Interviewer: A lone tryptophan sits in a strand at this site on the sexual inducer glycoprotein of Volvox carteri.

The target's sequence is: SLLAVCLVFMAVGLCTGQIVDVKFPSCRCERELTPFAIKSAATQLTSRNPGVVNLYCFEIGIVNSGSGACYTEPASQNLSKVSVYAQAAQRDRLSAFGVLLAGAPVSNMTYLTPRWDSLNMTTISNLNFSKTQANGTRICLELFKPTTINEFCEREGASGSFCWVALFNDNNCVPPNSTVVISKRLCCPRFQSFLSP

The starting minibinder, 80 residues long, is: MLTEKDIKRAEELLKEAEKPDGYLKFAENSPKQKEAIDLFEKLARAAGQDEIADKQVEKLKHRSVSDVFGLLRQALKAVR

Computed backbone of the complex, before any changes:
């Protein structure tokens, strides 16, 4: 029985300790650094409806130097899109995305209807942020209580209270196995952002 | 060649990275990132998973610290 359970988990890489690259984001793009990053510390803010929703925010920062092709790519000098890796079963828990520009009071947060590029990728697109606009801006998840990012975000079995967040230099999600020729280098660095216990 | 010192060092780096104020920061090619990539390779090969080591080591050099430590964590589990 234990051997049979191991064999089932071996098929999904749980029992053998198979090293599996996280399947996020599920778009054709290089996961190399651009000038945009997500800070390691996620924060919880007071939501607009504290009895109903939790509000968790990821802060964008700027990578001041880099040597890779994605860092220097002209399209990577603006931020187009942000995606969060979410559990498919938790999709109905996301009430809204929030966008809070640096220095703005929480009352000025813009709330956007959630969009999904796939079952596991909730996305804000068409940002077109320069480095100056992005730096310090917070991208937020409004989650129906009692859901926190621990329950909402997908981690493929990893422990901890964090989300994978990806930052894109393009608004389209080209399918990962596509062979379509695109002159722009497609870049999608991703980051773990942790909520303090 | 994987040593017990390598395993302990990987555990130390992961413990630091999992703190809320750890070194999961905006950095490419930091000394700790380079060390973590080297440890990832040693652990993955010791676990008999040469294919993922071959695919990832060069790619990781330009990726976020989060990417590197995510794979390091899995590689450490694979040898324990």
């Amino acid at each position: 029985s234990l051997l049979a359970v191991c064999l089932v988990f071996m098929a999904v890489g749980l029992c053998t300790g198979q090293i599996v690259d996280v399947k996020f984001p599920s778009c054709r793009c290089e996961r190399e650094l651009t000038p945009f990053a997500i800070k390691s510390a996620a924060t919880q803010l007071t939501s607009r409806n504290p009895g109903v929703v939790n509000l968790y925010c990821f802060e964008i920062g700027i990578v001041n130097s880099g040597s890779g092709a994605c860092y220097t790519e002209p399209a990577s000098q603006n931020l187009s899109k942000v995606s969060v890796y979410a559990q498919a079963a938790q999709r109905d828990r996301l009430s809204a995305f929030g966008v809070l520009l640096a220095g703005a009071p929480v009352s000025n947060m813009t709330y956007l209807t959630p969009r999904w590029d796939s079952l596991n990728m909730t996305t804000i697109s068409n940002l077109n942020f320069s480095k100056t606009q992005a730096n310090g801006t917070r991208i937020c998840l409004e989650l129906f209580k009692p859901t926190t990012i621990n329950e909402f975000c997908e981690r493929e079995g990893a422990s901890g209270s964090f989300c994978w967040v990806a930052l894109f230099n393009d608004n389209n999600c080209v399918p990962p196995n596509s062979t379509v020729v695109i002159s722009k280098r497609l870049c999608c660095p991703r980051f773990q952002s942790f909520l303090s216990p | 060649m994987l040593t017990e010192k390598d395993i302990k060092r990987a555990e130390e780096l992961l413990k630091e990275a999992e703190k809320p104020d750890g070194y999961l920061k905006f950095a490419e090619n930091s000394p700790k990132q380079k060390e973590a990539i080297d440890l990832f390779e040693k652990l993955a090969r010791a676990a008999g998973q040469d294919e993922i080591a071959d695919k990832q080591v060069e790619k990781l050099k330009h990726r976020s610290v989060s990417d590197v430590f995510g794979l390091l964590r899995q590689a450490l589990k694979a040898v324990r």

What do your answers rest on?

Designer: Every structure and effect on binding here is computed, not measured in a laboratory.

Interviewer: The first step changes the binder by Gln49→Val and Ala75→Lys. Is that favourable?

Designer: Probably unfavourable, the prediction says, so the start remains the running best. In its loop, Gln49 hydrogen-bonds to the target's Gln18 and the backbone of Gly17 and Ile19. Valine's side chain cannot do that, and it meets target Met10 in a different pose. Position 75 loses a glancing contact with target Ile19. Neither change can be blamed alone.

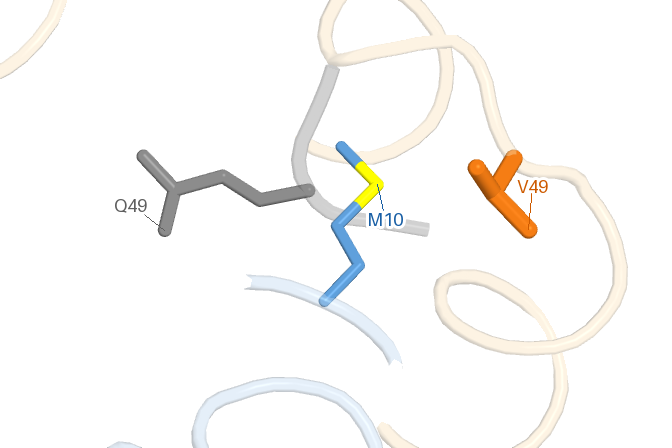
Gln49→Val near target Met10, with the old binder laid onto the new pose, the old side chain gray, the new one orange and target residues blue. Only one of the repeated predictions is pictured each time, with dashes for its possible hydrogen bonds; the discussion ignores those that don't recur across predictions.

Interviewer: How would you sort Gly70→Phe: stronger binder, weaker binder or no change?

Designer: Stronger, as predicted binding goes, and it becomes the running best. Glycine in helix 5 has no lasting contact, whereas phenylalanine rests against the target's Val22, Ala158 and Trp164, that lone tryptophan. The ring plausibly covers hydrophobic surface that glycine leaves bare.

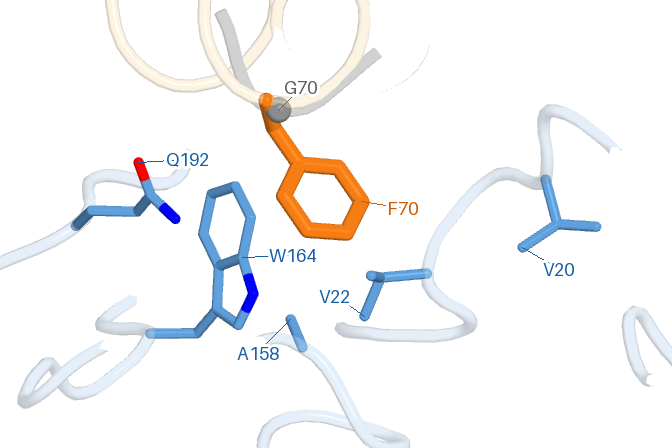
Gly70→Phe with target Val22, Ala158 and Trp164.

Interviewer: Does Gln49→Ile weaken or strengthen binding?

Designer: Neither; modelled binding is steady, and the change is not kept. Glutamine's hydrogen bonds go, but isoleucine lies against target Gly17, Gln18 and Ile19, and binder Ile52 now reaches target Gln18. That packing may offset the loss.

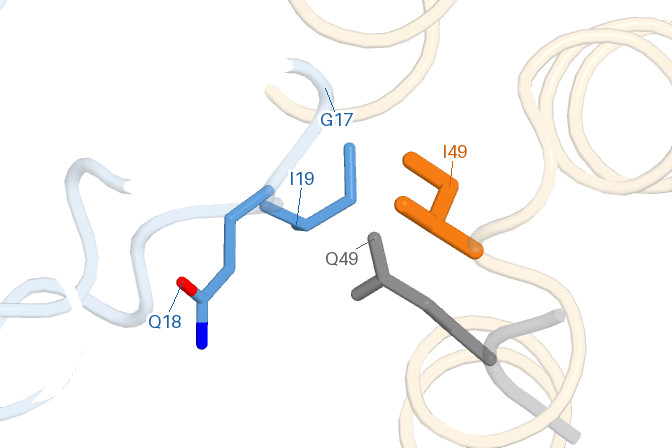
Gln49→Ile beside target Gly17, Gln18 and Ile19.

Interviewer: Relative to the running best, is Ser66→Ile with Lys77→Thr tighter or looser?

Designer: Far looser in the prediction, so both are dropped. Ser66, in helix 5, touches target Phe191 and Gln192 and hydrogen-bonds to the latter's backbone. Isoleucine keeps only the Phe191 contact. Lys77 merely grazes target Ser159, and threonine has no stable partner. The lost hydroxyl is a plausible cause, though this step doesn't isolate it.

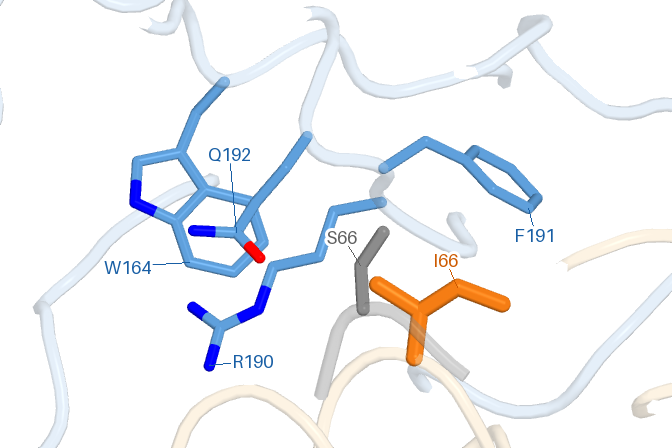
Ser66→Ile among target Trp164, Arg190, Phe191 and Gln192.

Interviewer: Does Glu28→Gln enhance binding?

Designer: No, computed binding is essentially unaltered, and the running best stands. Both side chains reach from helix 2 to target Leu33. Glutamate's hydrogen bond to the backbone of target Ser67 disappears, while binder Arg63 gains a salt bridge to target Asp21, perhaps compensating.

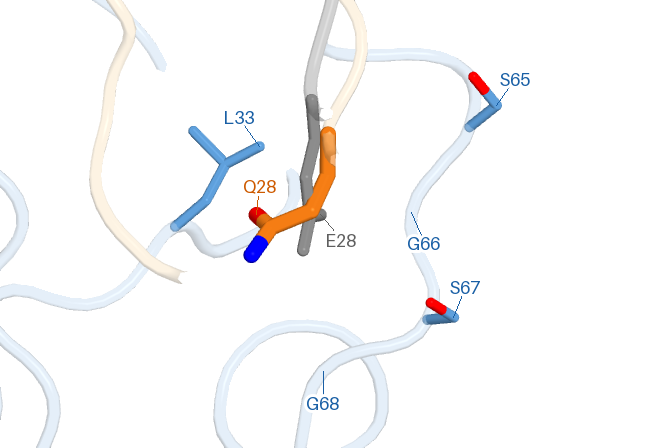
Glu28→Gln near target Leu33 and Ser65 through Gly68.

Interviewer: Would the binder do better or worse with Glu28→Gln and Leu71→Phe together?

Designer: It is predicted to bind better, and both enter the running best. Gln28 again keeps target Leu33 and gives up the Ser67 bond. In helix 5, Leu71 only brushes target Ile19 and Val20, while phenylalanine settles against Ile19 and Asp21. Since Gln28 alone is neutral, the gain likely comes from the larger ring's reach.

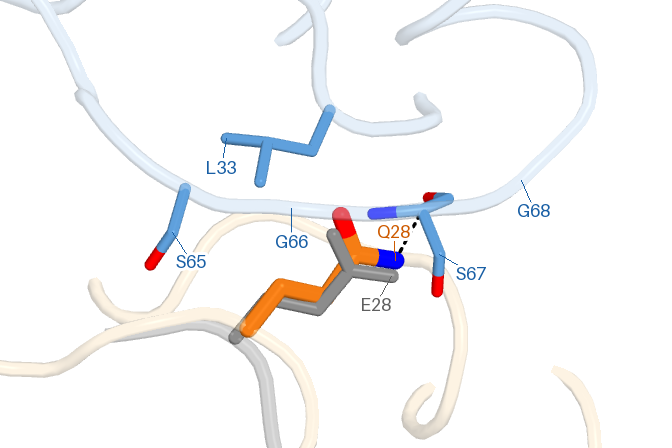
Glu28→Gln, one of the paired changes, with target Leu33 and Ser67.

Interviewer: Could you say whether Gln74→Leu is favourable?

Designer: Neutral in the prediction, and not carried forward. Leucine preserves this helix 5 position's contact with target Ile19 but loses the hydrogen bond to the backbone of Val20. That bond appears dispensable.

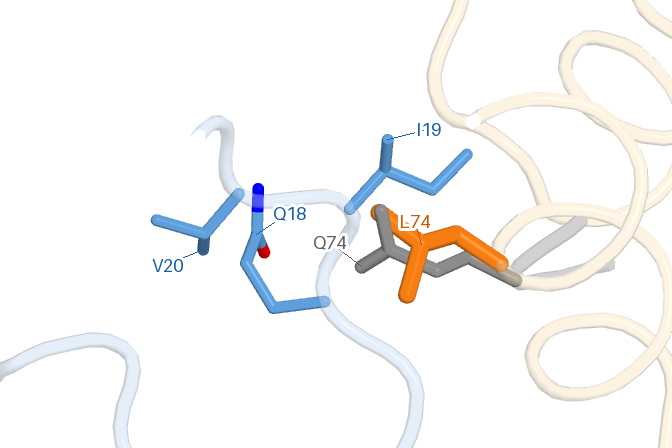
Gln74→Leu beside target Gln18, Ile19 and Val20.

Interviewer: Where does Gln49→Leu belong: stronger, weaker or no change?

Designer: Weaker, as modelled, so glutamine stays. Leucine touches target Gly17 and Ile19 but forfeits the hydrogen bonds to Gln18 and the Ile19 backbone. Isoleucine loses those bonds without penalty, so shape may decide whether packing can replace them, although the surrounding binder also differs now.

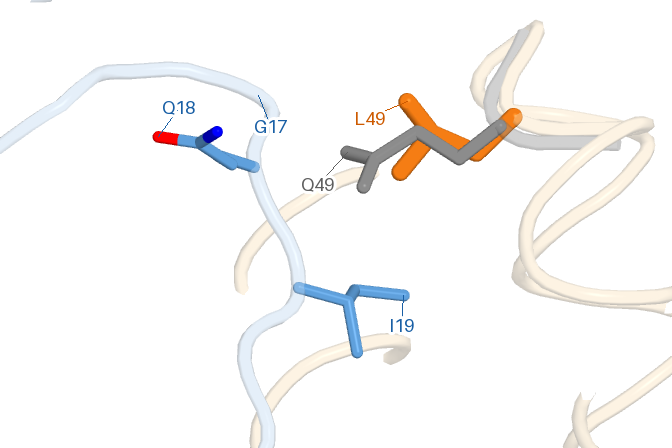
Gln49→Leu with target Gly17, Gln18 and Ile19.

Interviewer: Do Ala44→Met and Ser64→Tyr together weaken or strengthen binding?

Designer: They slightly weaken predicted binding, and neither is kept. Methionine in helix 3 turns a faint touch on target Ile19 into fuller packing. At loop position 64, tyrosine retains target Phe191 and adds Ala37, but loses serine's hydrogen bond to the Arg190 backbone. Binder Tyr23 also loses its bond to the backbone of target Gln192, so the added bulk may disturb other contacts.

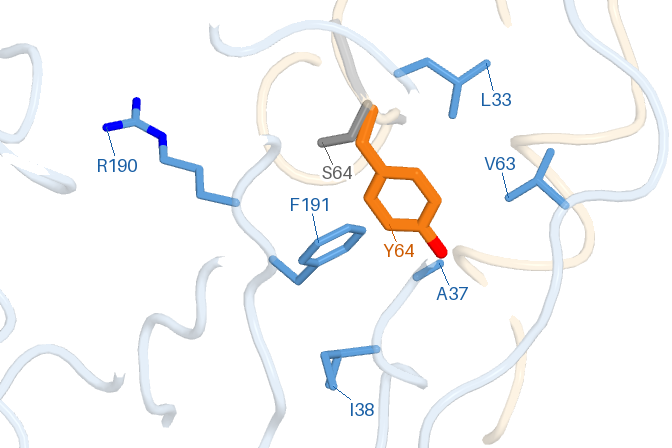
Ser64→Tyr among target Ala37, Arg190 and Phe191.

Interviewer: Is the variant with Ser64→Ala and Val65→Ala tighter or looser than the running best?

Designer: Tighter by computation, and it takes over. Ala64 still touches target Phe191 without the Arg190 backbone bond, and position 65 has no lasting target contact either way. Elsewhere, binder Tyr23 gains packing with target Phe191, binder Leu24 meets target Ile62, and binder Arg63 bonds to the backbone of target Arg31. Smaller side chains may let the binder seat better, but their contributions can't be separated.

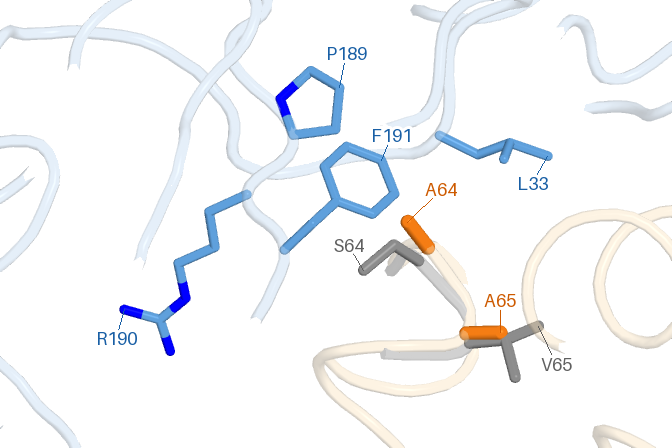
Ser64→Ala and Val65→Ala near target Leu33, Pro189, Arg190 and Phe191.

Interviewer: Does Asp67→Tyr enhance binding?

Designer: No, it greatly reduces predicted binding, so aspartate stays. Asp67, in helix 5, forms a salt bridge with target Arg190. Tyrosine hydrogen-bonds to target Asp21 and Arg190 and leans on Trp164, but carries no charge. The contacts just gained by binder Tyr23, Leu24 and Arg63 also vanish. A compact acid seems to suit this spot much better than a bulky ring.

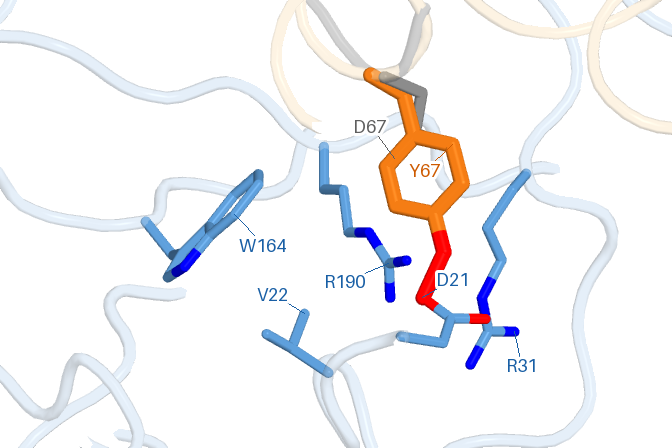
Asp67→Tyr with target Asp21, Trp164 and Arg190.

Interviewer: Would binding be better or worse after Ala64→Tyr and Phe70→Gln?

Designer: Worse, according to the prediction, and both are discarded. Tyrosine spreads beyond target Phe191 onto residues including Leu33 and Pro189, and bonds to the backbone of Thr34 and Phe36. Gln70 touches target Trp164 and Gln192, just as phenylalanine does. Those contacts alone don't explain the decline. A polar amide may be a poorer partner for tryptophan, or bulk at 64 may shift the fit.

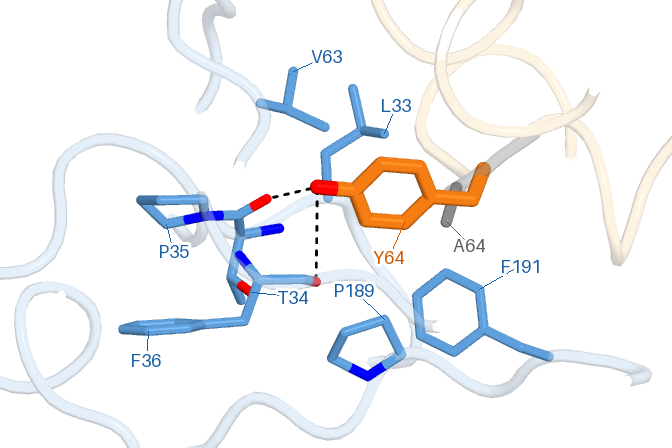
Ala64→Tyr among target Leu33, Thr34, Phe36, Pro189 and Phe191.

Interviewer: On the current running best, is Gln49→Leu favourable?

Designer: No, it is modelled as unfavourable here too, and is not kept. Leucine stays against target Gln18 and Ile19, but the hydrogen bonds to Gln18 and the backbone of Gly17 and Ile19 are gone. Its packing apparently fails to repay them.

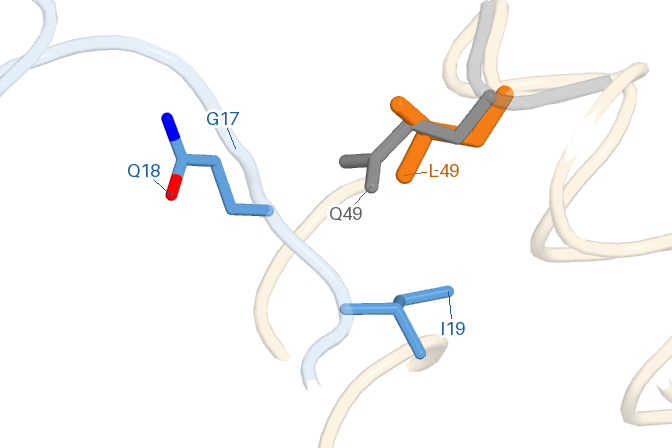
Gln49→Leu alongside target Gly17, Gln18 and Ile19.

Interviewer: Sort Glu18→Asn with Tyr23→Trp: stronger, weaker or no change?

Designer: A weaker binder is expected, so the running best holds. Glu18, in helix 1, bonds through its backbone to target Ser40, which asparagine only skims. In helix 2, Tyr23 spans target Lys39, Ser40 and Phe191 and bonds to the Gln192 backbone. Tryptophan keeps Lys39 and Ser40 and bonds to the Ile38 backbone, but leaves Phe191 and Gln192. Losing that bridge between target segments may matter, though either change could be responsible.

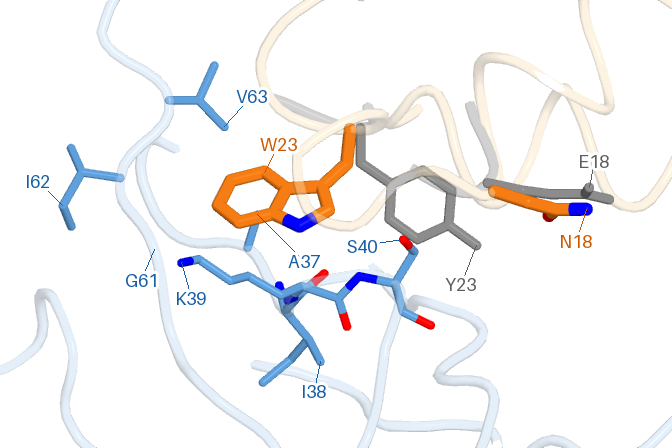
Tyr23→Trp and Glu18→Asn with target Ala37 through Ser40 and Gly61 through Val63.

Interviewer: Which design comes out best overall?

Designer: The one carrying Glu28→Gln, Ser64→Ala, Val65→Ala, Gly70→Phe and Leu71→Phe. It is predicted to bind far better than the start, with a confidently modelled interface.

Its sequence is: MLTEKDIKRAEELLKEAEKPDGYLKFAQNSPKQKEAIDLFEKLARAAGQDEIADKQVEKLKHRAASDVFFFLRQALKAVR

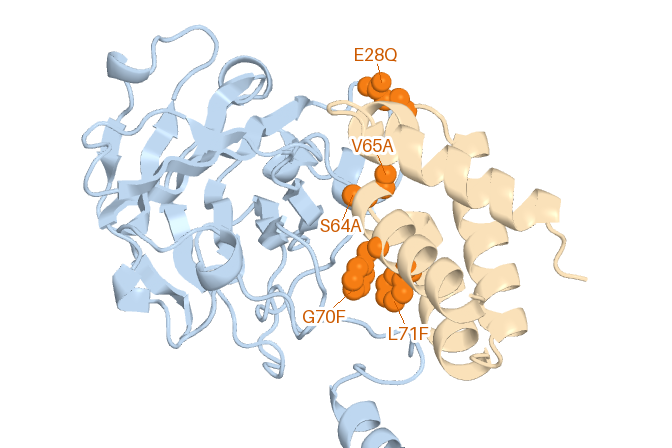
The whole final complex, with the target pale blue, the binder pale orange and side chains that differ from the start as orange spheres.

Interviewer: What does this target want from a binder?

Designer: The predictions favour aromatic rings at binder positions 70 and 71, against target Trp164 and Ile19 respectively. Nearby, they favour a compact acid at 67 for target Arg190. Judging from paired changes, they also prefer serine at 66 for the target's Gln192 backbone, small residues at 64 and 65, and tyrosine at 23 to span target Lys39 and Phe191. Glutamine at 49 suits the target loop from Gly17 to Ile19, though isoleucine is tolerated. Binder positions 28 and 74 can each spare a hydrogen bond.

They argue against leucine at 49, tyrosine at 67 and, less certainly, tyrosine at 64 and isoleucine at 66. Extra bulk seems to help at 70 and 71, where the original side chains fall short of the target, but is risky where it displaces a salt bridge or a backbone hydrogen bond.